User: The target is the DUF4352 domain-containing protein from Arsenicicoccus.

Target sequence: MIKYAKPLSLALFIPLIAACGSLGGTSGSMKTVTASPAPATVTVTATVTAGGAPTGEPTSTPTAAQAEAPDDPGDGHGMKMGTAFPFNNTSRLDSSETGQGTVTVIAVKDRDRCADSYCSVESGKRLFSIQVKYTGTKGEVPYNPFNWSLVDSEGQQYNEGFFQDVAMGPKLNSGDLGAGRTVKGVVSYEVPKAAKIVSVDFSNIGDWKVE

Starting minibinder: RRRRRRRRRKRKFINSLNKRLNKIRKEFKKIMKKHGFGDDLVISDDDDEFLAQMEAALAKIKDDSKKGENLLKMIKALLEFFIEIQQYIAQLQQ

Modelled complex:
């Protein structure tokens, strides 16, 4: 007889409640995933081609012709916001070596208090939020909010809070991302009002500088 | 060995996730007490019993006021987050 068979209690079906939310449910696979979506590099700045060139001529605007080069992630430390950081599962804690993708911190938002009336930020703290993007390039890429943290100027690290800044965008859920797919989400942190947040960290393998 | 170092980091990360589960317990107790529901509330250290405590609170609290409505939203957020962390821990331990 196995005495340890109890841990998960999957039988609780409490997950069902969450599944009723459009968040997880069948929402879909299709909708948010990027799938087809646009995300594709809109860097179609090249298209400016169209631009105003009236007849064939001319000109172009030189700047328009020049697609901006993607920022170089280097070794993944001190990256500029918006820099896509390539990684693989061998660099992470949570799986075998088969998944590869990129992650990007798209935006940050520093609020004195929550946007929602039910969101509770402790006295003396503020809400600092990030919006991140995952893109899968090979295999399955696990994503979740727990791999993200903030670091302040004193070296203190902060993990995610319980309430998310939904005004910034949908929260980052957990899941697996297939190749060619994209997911975005918000992770929010309660930080002391006096703390100066200087970087966003991903799994101790990459970090973006907060300007 | 690289593999051994990775296992140690994984274990440390799982411990960090378990601490977050305990922070959710503390926040639930704090929220319930603040809204008058928890002076005698003893939060269970067993995950299944704690989930049942949150479910019972969701069933018991009336949403016929702004305060009740907000409390239900807070508890639901904690419940969803607790389940998500549990699932991630289980994934990491496989």
């Amino acid at each position: 007889m196995i005495k340890y068979a109890k841990p998960l209690s999957l039988a609780l079906f409490i997950p069902l409640i969450a599944a009723c939310g459009s968040l997880g449910g069948t929402s879909g696979s299709m909708k948010t995933v990027t799938a087809s979506p646009a995300p594709a590099t809109v860097t179609v700045t090249a298209t400016v081609t169209a631009g105003g060139a009236p007849t064939g001529e001319p000109t172009s605007t030189p700047t328009a012709a020049q697609a901006e080069a993607p920022d170089d992630p280097g070794d993944g430390h001190g990256m500029k916001m918006g820099t896509a950081f390539p990684f693989n599962n061998t660099s992470r804690l949570d799986s075998s070596e088969t998944g590869q993708g990129t992650v990007t911190v798209i935006a940050v938002k520093d609020r004195d208090r929550c946007a929602d009336s039910y969101c509770s930020v402790e006295s003396g703290k503020r809400l600092f939020s990030i919006q991140v993007k995952y893109t899968g390039t090979k295999g399955e890429v696990p994503y979740n909010p727990f791999n993200w943290s903030l670091v302040d100027s004193e070296g203190q690290q902060y993990n995610e809070g319980f309430f998310q800044d939904v005004a910034m965008g949908p929260k980052l859920n957990s899941g697996d991302l297939g190749a060619g797919r994209t997911v975005k989400g918000v992770v929010s942190y309660e930080v002391p009002k006096a703390a100066k947040i200087v970087s966003v960290d991903f799994s101790n393998i990459g970090d973006w500088k907060v300007e | 060995r690289r593999r051994r170092r990775r296992r140690r980091r994984k274990r440390k990360f799982i411990n960090s996730l378990n601490k977050r589960l305990n922070k959710i317990r503390k926040e639930f107790k704090k929220i319930m007490k603040k809204h008058g529901f928890g002076d005698d509330l003893v939060i269970s250290d067993d995950d299944d019993e704690f989930l049942a405590q949150m479910e019972a609170a969701l069933a018991k609290i009336k949403d016929d006021s702004k305060k009740g409505e907000n409390l239900l939203k807070m508890i639901k957020a904690l419940l969803e987050f607790f389940i998500e962390i549990q699932q991630y821990i289980a994934q990491l331990q496989q």

Advisor: Every structure and binding effect discussed here is predicted by computation rather than measured.

User: Binder R6 hydrogen-bonds to the backbone of target R92, K23 touches target F162, and F81 sits against target F146, E160 and F162. Does R6->Q/K23->F/F81->N make the binder stick better?

Advisor: No, predicted binding is far worse, and the starting design remains the current lead. No reliable pose emerges. Placing polar asparagine between two target rings is a plausible cause, though its effect is not isolated.

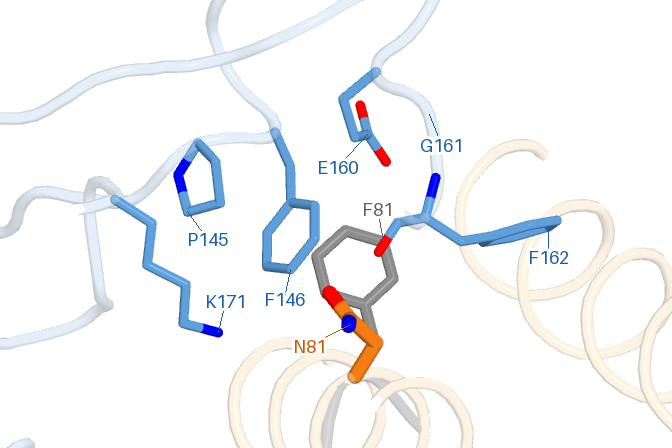
F81->N is overlaid on the earlier pose near target F146, E160 and F162, with the old side chain gray, the new one orange and target residues blue. Only one of the repeated predictions is pictured each time, with dashes for its possible hydrogen bonds; the discussion ignores those that don't recur across predictions.

User: Binder I85 also touches target F146. How does R6->H/F81->Q/I85->V change binding?

Advisor: It sharply erodes predicted binding. H6 only grazes target T90 and S95, while V85 still meets target F146. Q81 hydrogen-bonds to the target backbone at G161 and F162 but leaves F146, suggesting that these bonds cannot replace nonpolar packing.

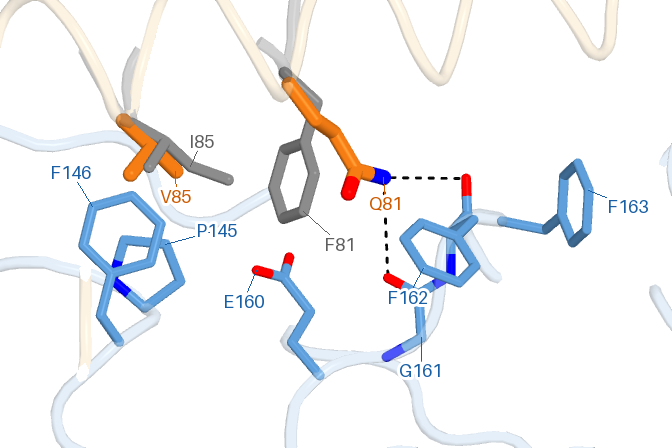
F81->Q/I85->V is shown with target F146, G161 and F162.

User: Binder F13 touches target L93 and F146, and K23 target F162. Y88 rests on target F146 and hydrogen-bonds to its D94 and N144. Does F13->Y/K23->A/Y88->W hurt binding?

Advisor: Yes, modelled binding suffers badly. Y13 trades its packing for a hydrogen bond to target N147, A23 hardly reaches target F162, and W88 keeps only packing against target N144. Both new rings leave target F146, which may explain the loss.

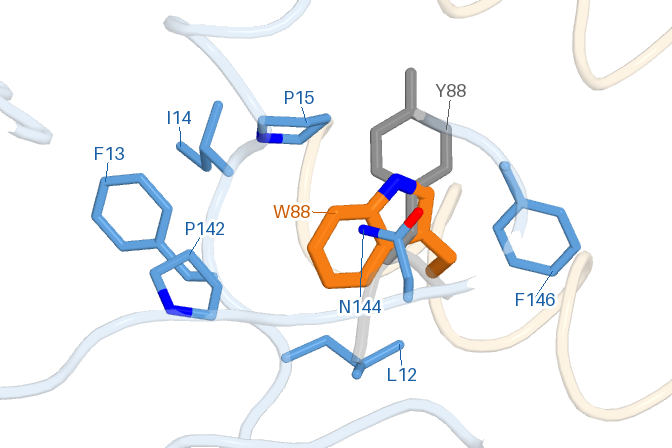
Y88->W is shown with target P142, N144 and F146.

User: Binder R20 hydrogen-bonds to target N159 and forms a salt bridge with target E160, while E27 and L78 touch target F162. Is R20->F/E27->I/L78->A likely to make the binder stickier?

Advisor: No, it is expected to be much less sticky. The binder docks differently, with F20 and A78 on target F146 and F163, and I27 on target F163 and Q164. Losing both a charge pair and leucine's bulk probably undermines the original arrangement.

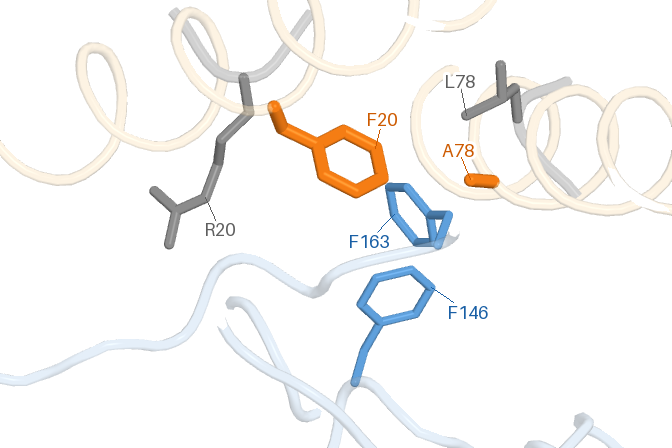
R20->F/L78->A is shown near target F146 and F163, with the old binder overlaid on the new pose.

User: Binder K76 grazes target I17, A77 touches target F163, and Y88 bonds to target D94 and N144. Is binding lower or higher after K76->R/A77->L/Y88->F?

Advisor: Lower, in the prediction. R76 makes no lasting contact, and L77 stays on target F163. F88 still lies against target N144 and F146 but lacks the hydroxyl for hydrogen bonding, a likely part of the cost.

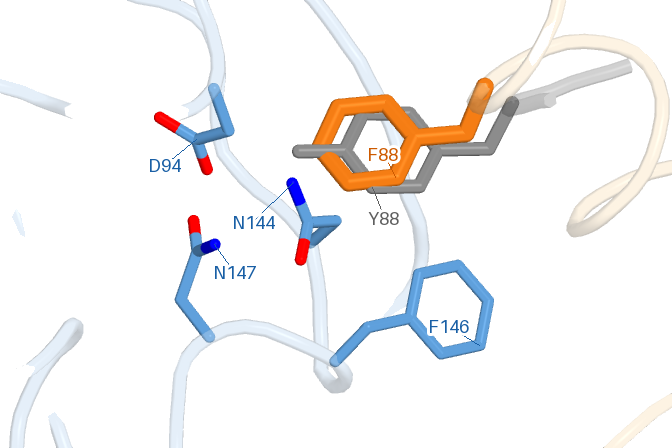
Y88->F is shown with target D94, N144 and F146.

User: Binder R9 lies against target L93, and K23 against target F162. Should R9->H/K23->P be considered a gain-of-binding mutant?

Advisor: No, it loses predicted binding. P23 still touches target F162, but binder H9 and F13 both come off target L93. Histidine may lack the reach, and proline may distort the first helix.

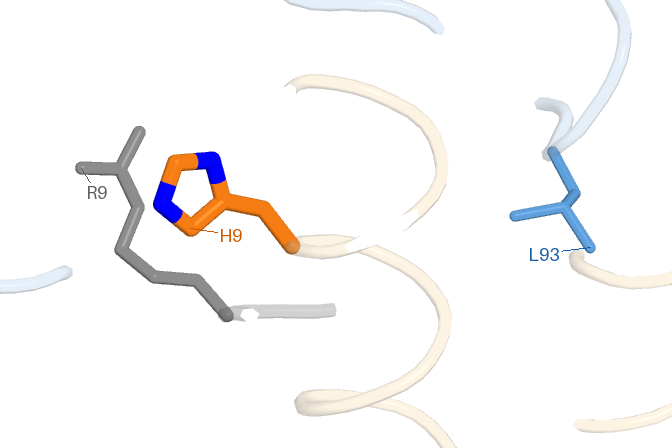
R9->H is shown with target L93.

User: Binder R6 bonds to target R92, L17 touches target F146, and M74 spans target Y118 and F163. Does R6->L/L17->M/M74->L improve binding?

Advisor: No, it makes computed binding worse. L6 loses the bond and merely brushes target L93, while M17 keeps target F146. L74 holds target Y118, but it and binder A77 lose target F163. Unbranched methionine may span those two rings better.

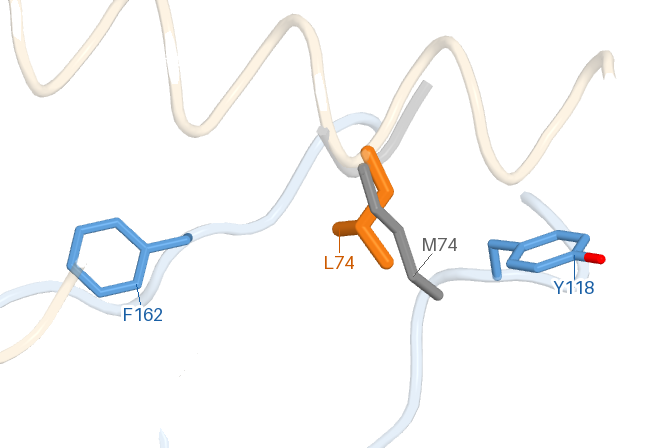
M74->L is shown near target Y118 and F162, with the old binder overlaid on the new pose.

User: Binder L17 and F81 both touch target F146, and R20 pairs with target E160. Briefly, what does L17->E/R20->L/F81->M do to binding?

Advisor: It severely erodes predicted binding, leaving no dependable pose. Burying a carboxylate beside an aromatic ring and removing a salt bridge could each be costly, so this says little about M81 alone.

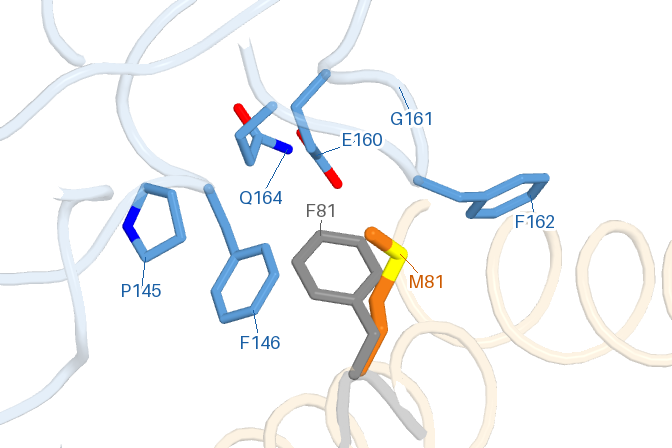
F81->M is overlaid on the earlier pose near target F146, E160 and F162.

User: Binder A90 has no regular target contact, while L92 touches target L93 and D94. Before I order A90->G/L92->H, does it hurt binding?

Advisor: Yes, predicted binding suffers greatly. H92 only skims target R92, and binder F13 loses target L93, although binder K30 gains a salt bridge to target E122. Histidine probably suits this leucine contact poorly, and glycine may loosen the helix end.

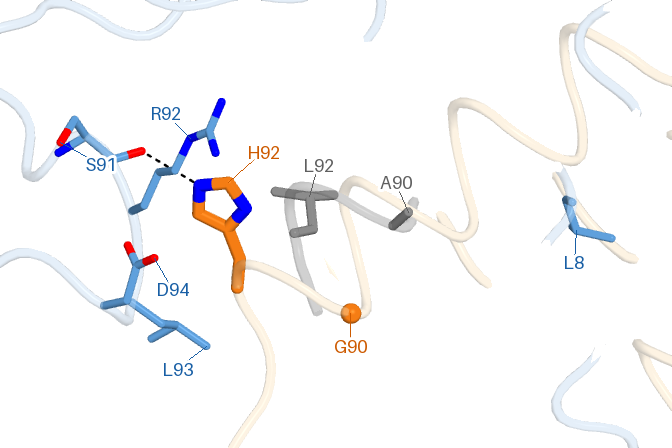
A90->G/L92->H is shown with target R92, L93 and D94.

User: Binder E55 makes no steady contact, and I85 rests on target F146. Is E55->I/I85->W likely to be stickier?

Advisor: No, it is predicted to be far less sticky, and the binder cannot be placed with confidence. Tryptophan may be too large for the space beside target F146, but there are no contacts to confirm that.

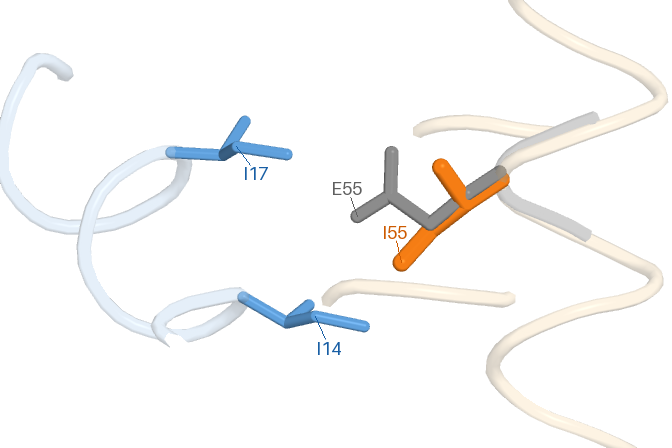
E55->I is overlaid on the earlier pose near target I14 and I17.

User: Binder E27 touches target F162, N70 touches target Y118, and Q87 has no consistent partner. Is binding lower or higher after E27->M/N70->D/Q87->N?

Advisor: Predicted binding is higher, and this mutant becomes the current lead. M27 reaches both target F162 and F163. D70 keeps target Y118 and adds a hydrogen bond to target S117, while N87 stays unengaged. As the pose shifts, binder K30 pairs with target E122. A nonpolar chain beside the rings and a strong acceptor beside the serine could both help.

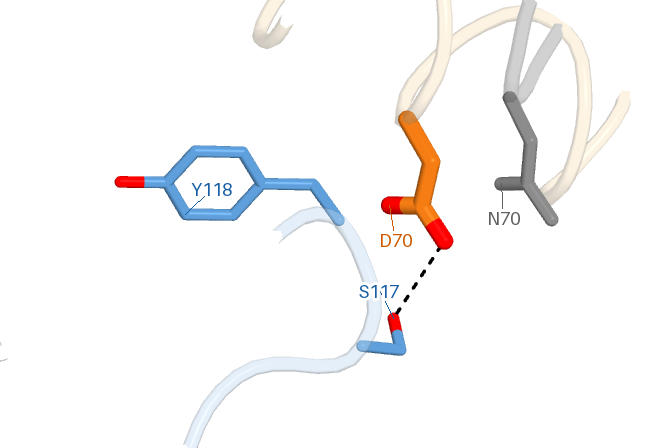
N70->D is shown with target S117 and Y118.

User: In the current lead, M74 touches target Y118 and F163, L78 touches target F162 and F163, and L51 has no stable contact. Does L51->I/M74->F/L78->W count as a gain of binding?

Advisor: No, it shows a large computed loss. F74 keeps target Y118 but swaps target F163 for Q164, W78 scarcely reaches target F163, and I51 remains out of contact. Two bulky rings probably fit badly against an already aromatic surface.

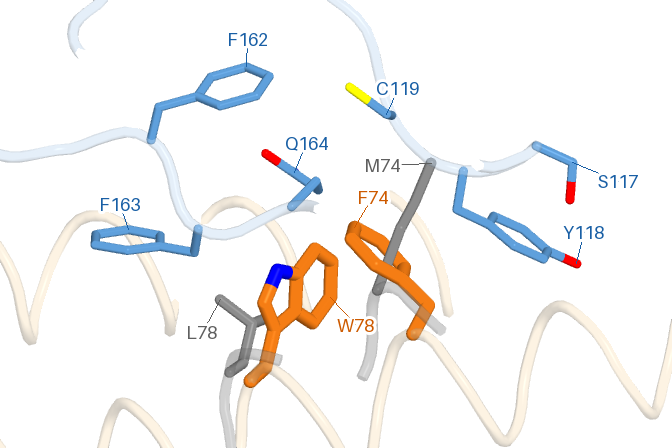
M74->F/L78->W is shown with target Y118, F162, F163 and Q164.

User: Binder K30 pairs with target E122, D70 bonds to target S117, and D48 has no regular partner. Does K30->H/D48->T/D70->F make the binder stick better?

Advisor: No, modelled binding is much worse. Neither H30 nor T48 holds the target, and F70 touches only target Y118. Binder M74 loses that tyrosine, and A77 loses target F163. Removing two polar links while disturbing nearby packing is the likely cost.

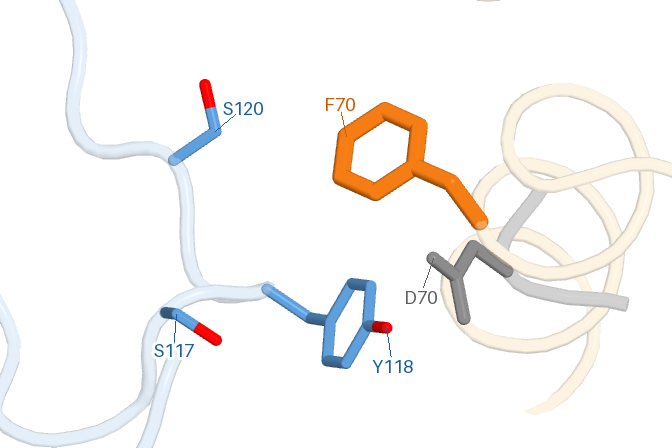
D70->F is shown with target S117, Y118 and S120.

User: Binder F13 touches target L93 and F146, and F81 now touches target F146, F162 and Q164. How does F13->M/F81->M change binding?

Advisor: It boosts predicted binding, and both substitutions join the current lead. M13 keeps both partners, and M81 spans target F146 and F162. Binder R20 gains packing against target E160, and E84 against target S174, although binder K30 loses its salt bridge. Flexible methionines may preserve the nonpolar contact while letting the helices settle more comfortably; neither can be credited alone.

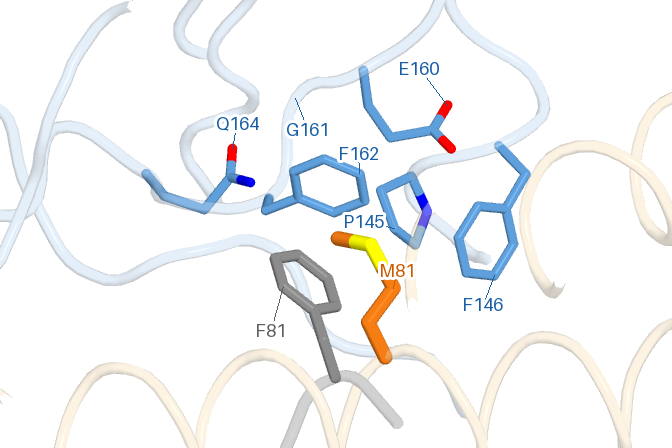
F81->M is shown with target F146, F162 and Q164.

User: Binder D70 engages target S117 and Y118, I85 touches target F146, and F50 has no lasting contact. Does F50->Y/D70->F/I85->V hurt binding?

Advisor: Yes, it is expected to suffer heavily. Y50 stays unengaged, and V85 keeps target F146. F70 again retains only target Y118, with the same packing losses at binder M74 and A77. That repetition suggests aspartate matters here, though the smaller valine may contribute.

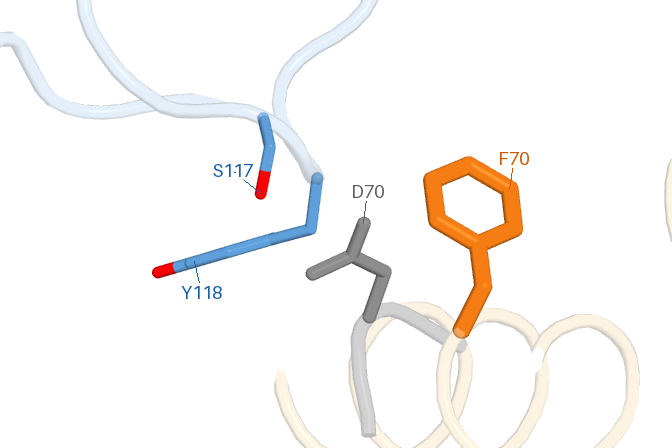
D70->F is shown with target S117 and Y118.

User: Binder Y88 now lies against target N144 and F146 and hydrogen-bonds to target N147, while binder D46 and F50 lack steady contacts. Is D46->M/F50->Y/Y88->I likely to make it stickier?

Advisor: No, the prediction is less sticky. I88 keeps the packing but loses the bond, M46 finds no partner, and Y50 just brushes target S9, L10 and F13. New contacts elsewhere, including binder R20 on target F146, do not compensate. The missing tyrosine hydroxyl is again a plausible cause.

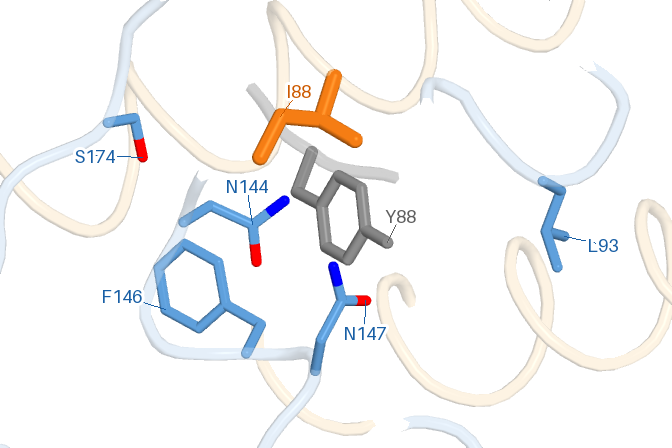
Y88->I is shown with target N144, F146 and N147.

User: Binder R9 touches target L93, E55 grazes target L10, and A52 has no regular contact. Is binding lower or higher after R9->M/A52->I/E55->F?

Advisor: Neither; predicted binding is essentially the same, so the current lead stays. M9 keeps target L93, I52 and F55 make no lasting contact, and binder Y88 gains a bond to target D94. Position 9 seems to need a long chain more than a charge.

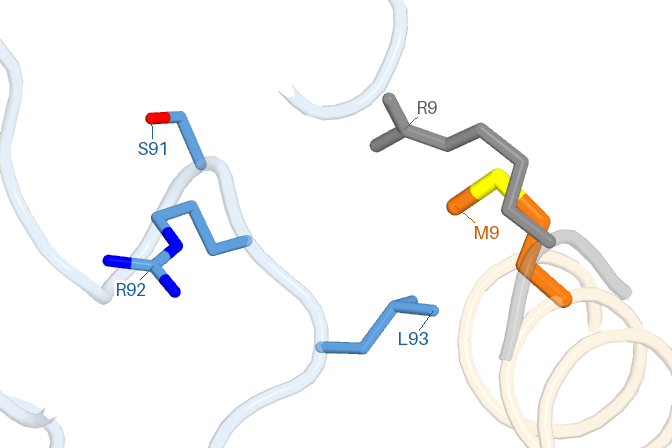
R9->M is shown with target S91, R92 and L93.

User: Binder R20 touches target N159 and pairs with target E160, while L92 rests on target L93. Should R20->F/L92->V be considered a gain-of-binding mutant?

Advisor: No, computed binding drops steeply, with no trustworthy pose. Phenylalanine cannot form the salt bridge, a likely factor in every mutant that replaces binder R20. Valine may also be too short to reach target L93.

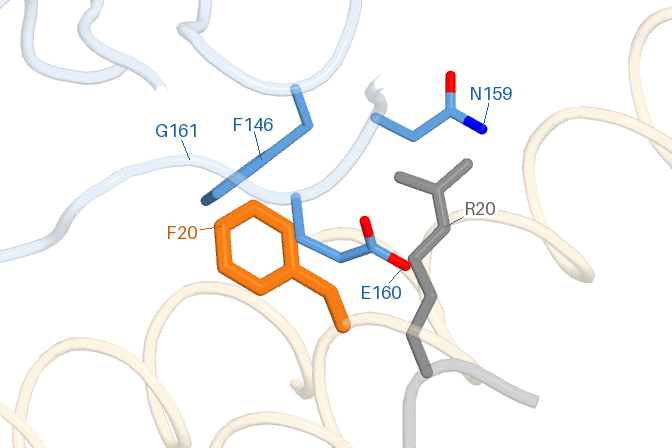
R20->F is shown with target F146, N159 and E160.

User: Which design is best overall?

Advisor: It is the starting design plus F13->M/E27->M/N70->D/F81->M/Q87->N. It is predicted to bind far better than the start, and its interface is modelled with confidence.

Final sequence: RRRRRRRRRKRKMINSLNKRLNKIRKMFKKIMKKHGFGDDLVISDDDDEFLAQMEAALAKIKDDSKKGEDLLKMIKALLEMFIEIQNYIAQLQQ

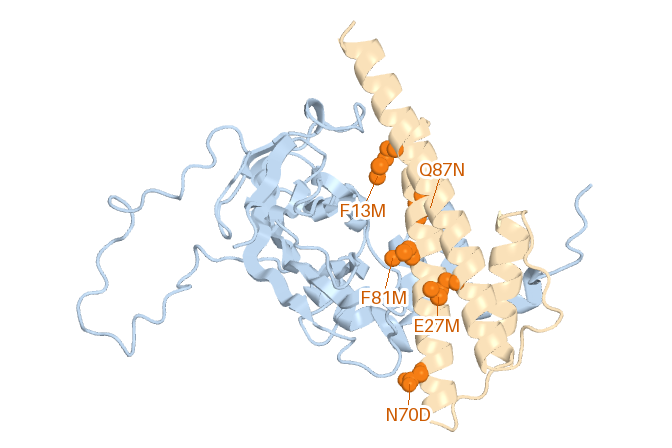
The whole final complex shows the target in pale blue and the binder in pale orange, with side chains that differ from the start as orange spheres.

User: What does this target want from a binder?

Advisor: The predictions favor nonpolar side chains of moderate size on the first and third helices. Binder M13, L17, M81 and I85 surround target F146, while I24, M27, L78 and M81 gather around target F162. Binder M74 and A77 cover target F163, with M74 also reaching target Y118. Target L93 takes binder M13 and L92 plus the long chains of R9 and K10, and methionine appears tolerated at position 9.

Around that core, they favor specific polar partners: binder R20 for target E160, D70 for target S117, E84 for target S174, and Y88, whose ring meets target F146 while its hydroxyl bonds nearby. The final model also pairs binder E80 with target K171, and Q91 with target D94.

Because the substitutions come in groups, individual preferences are inferences. Still, the predictions argue against polar amides at binder position 81, bulky rings at 70, 74, 78 or 85, proline or glycine in the contacting helices, and giving up R20, Y88 or L92.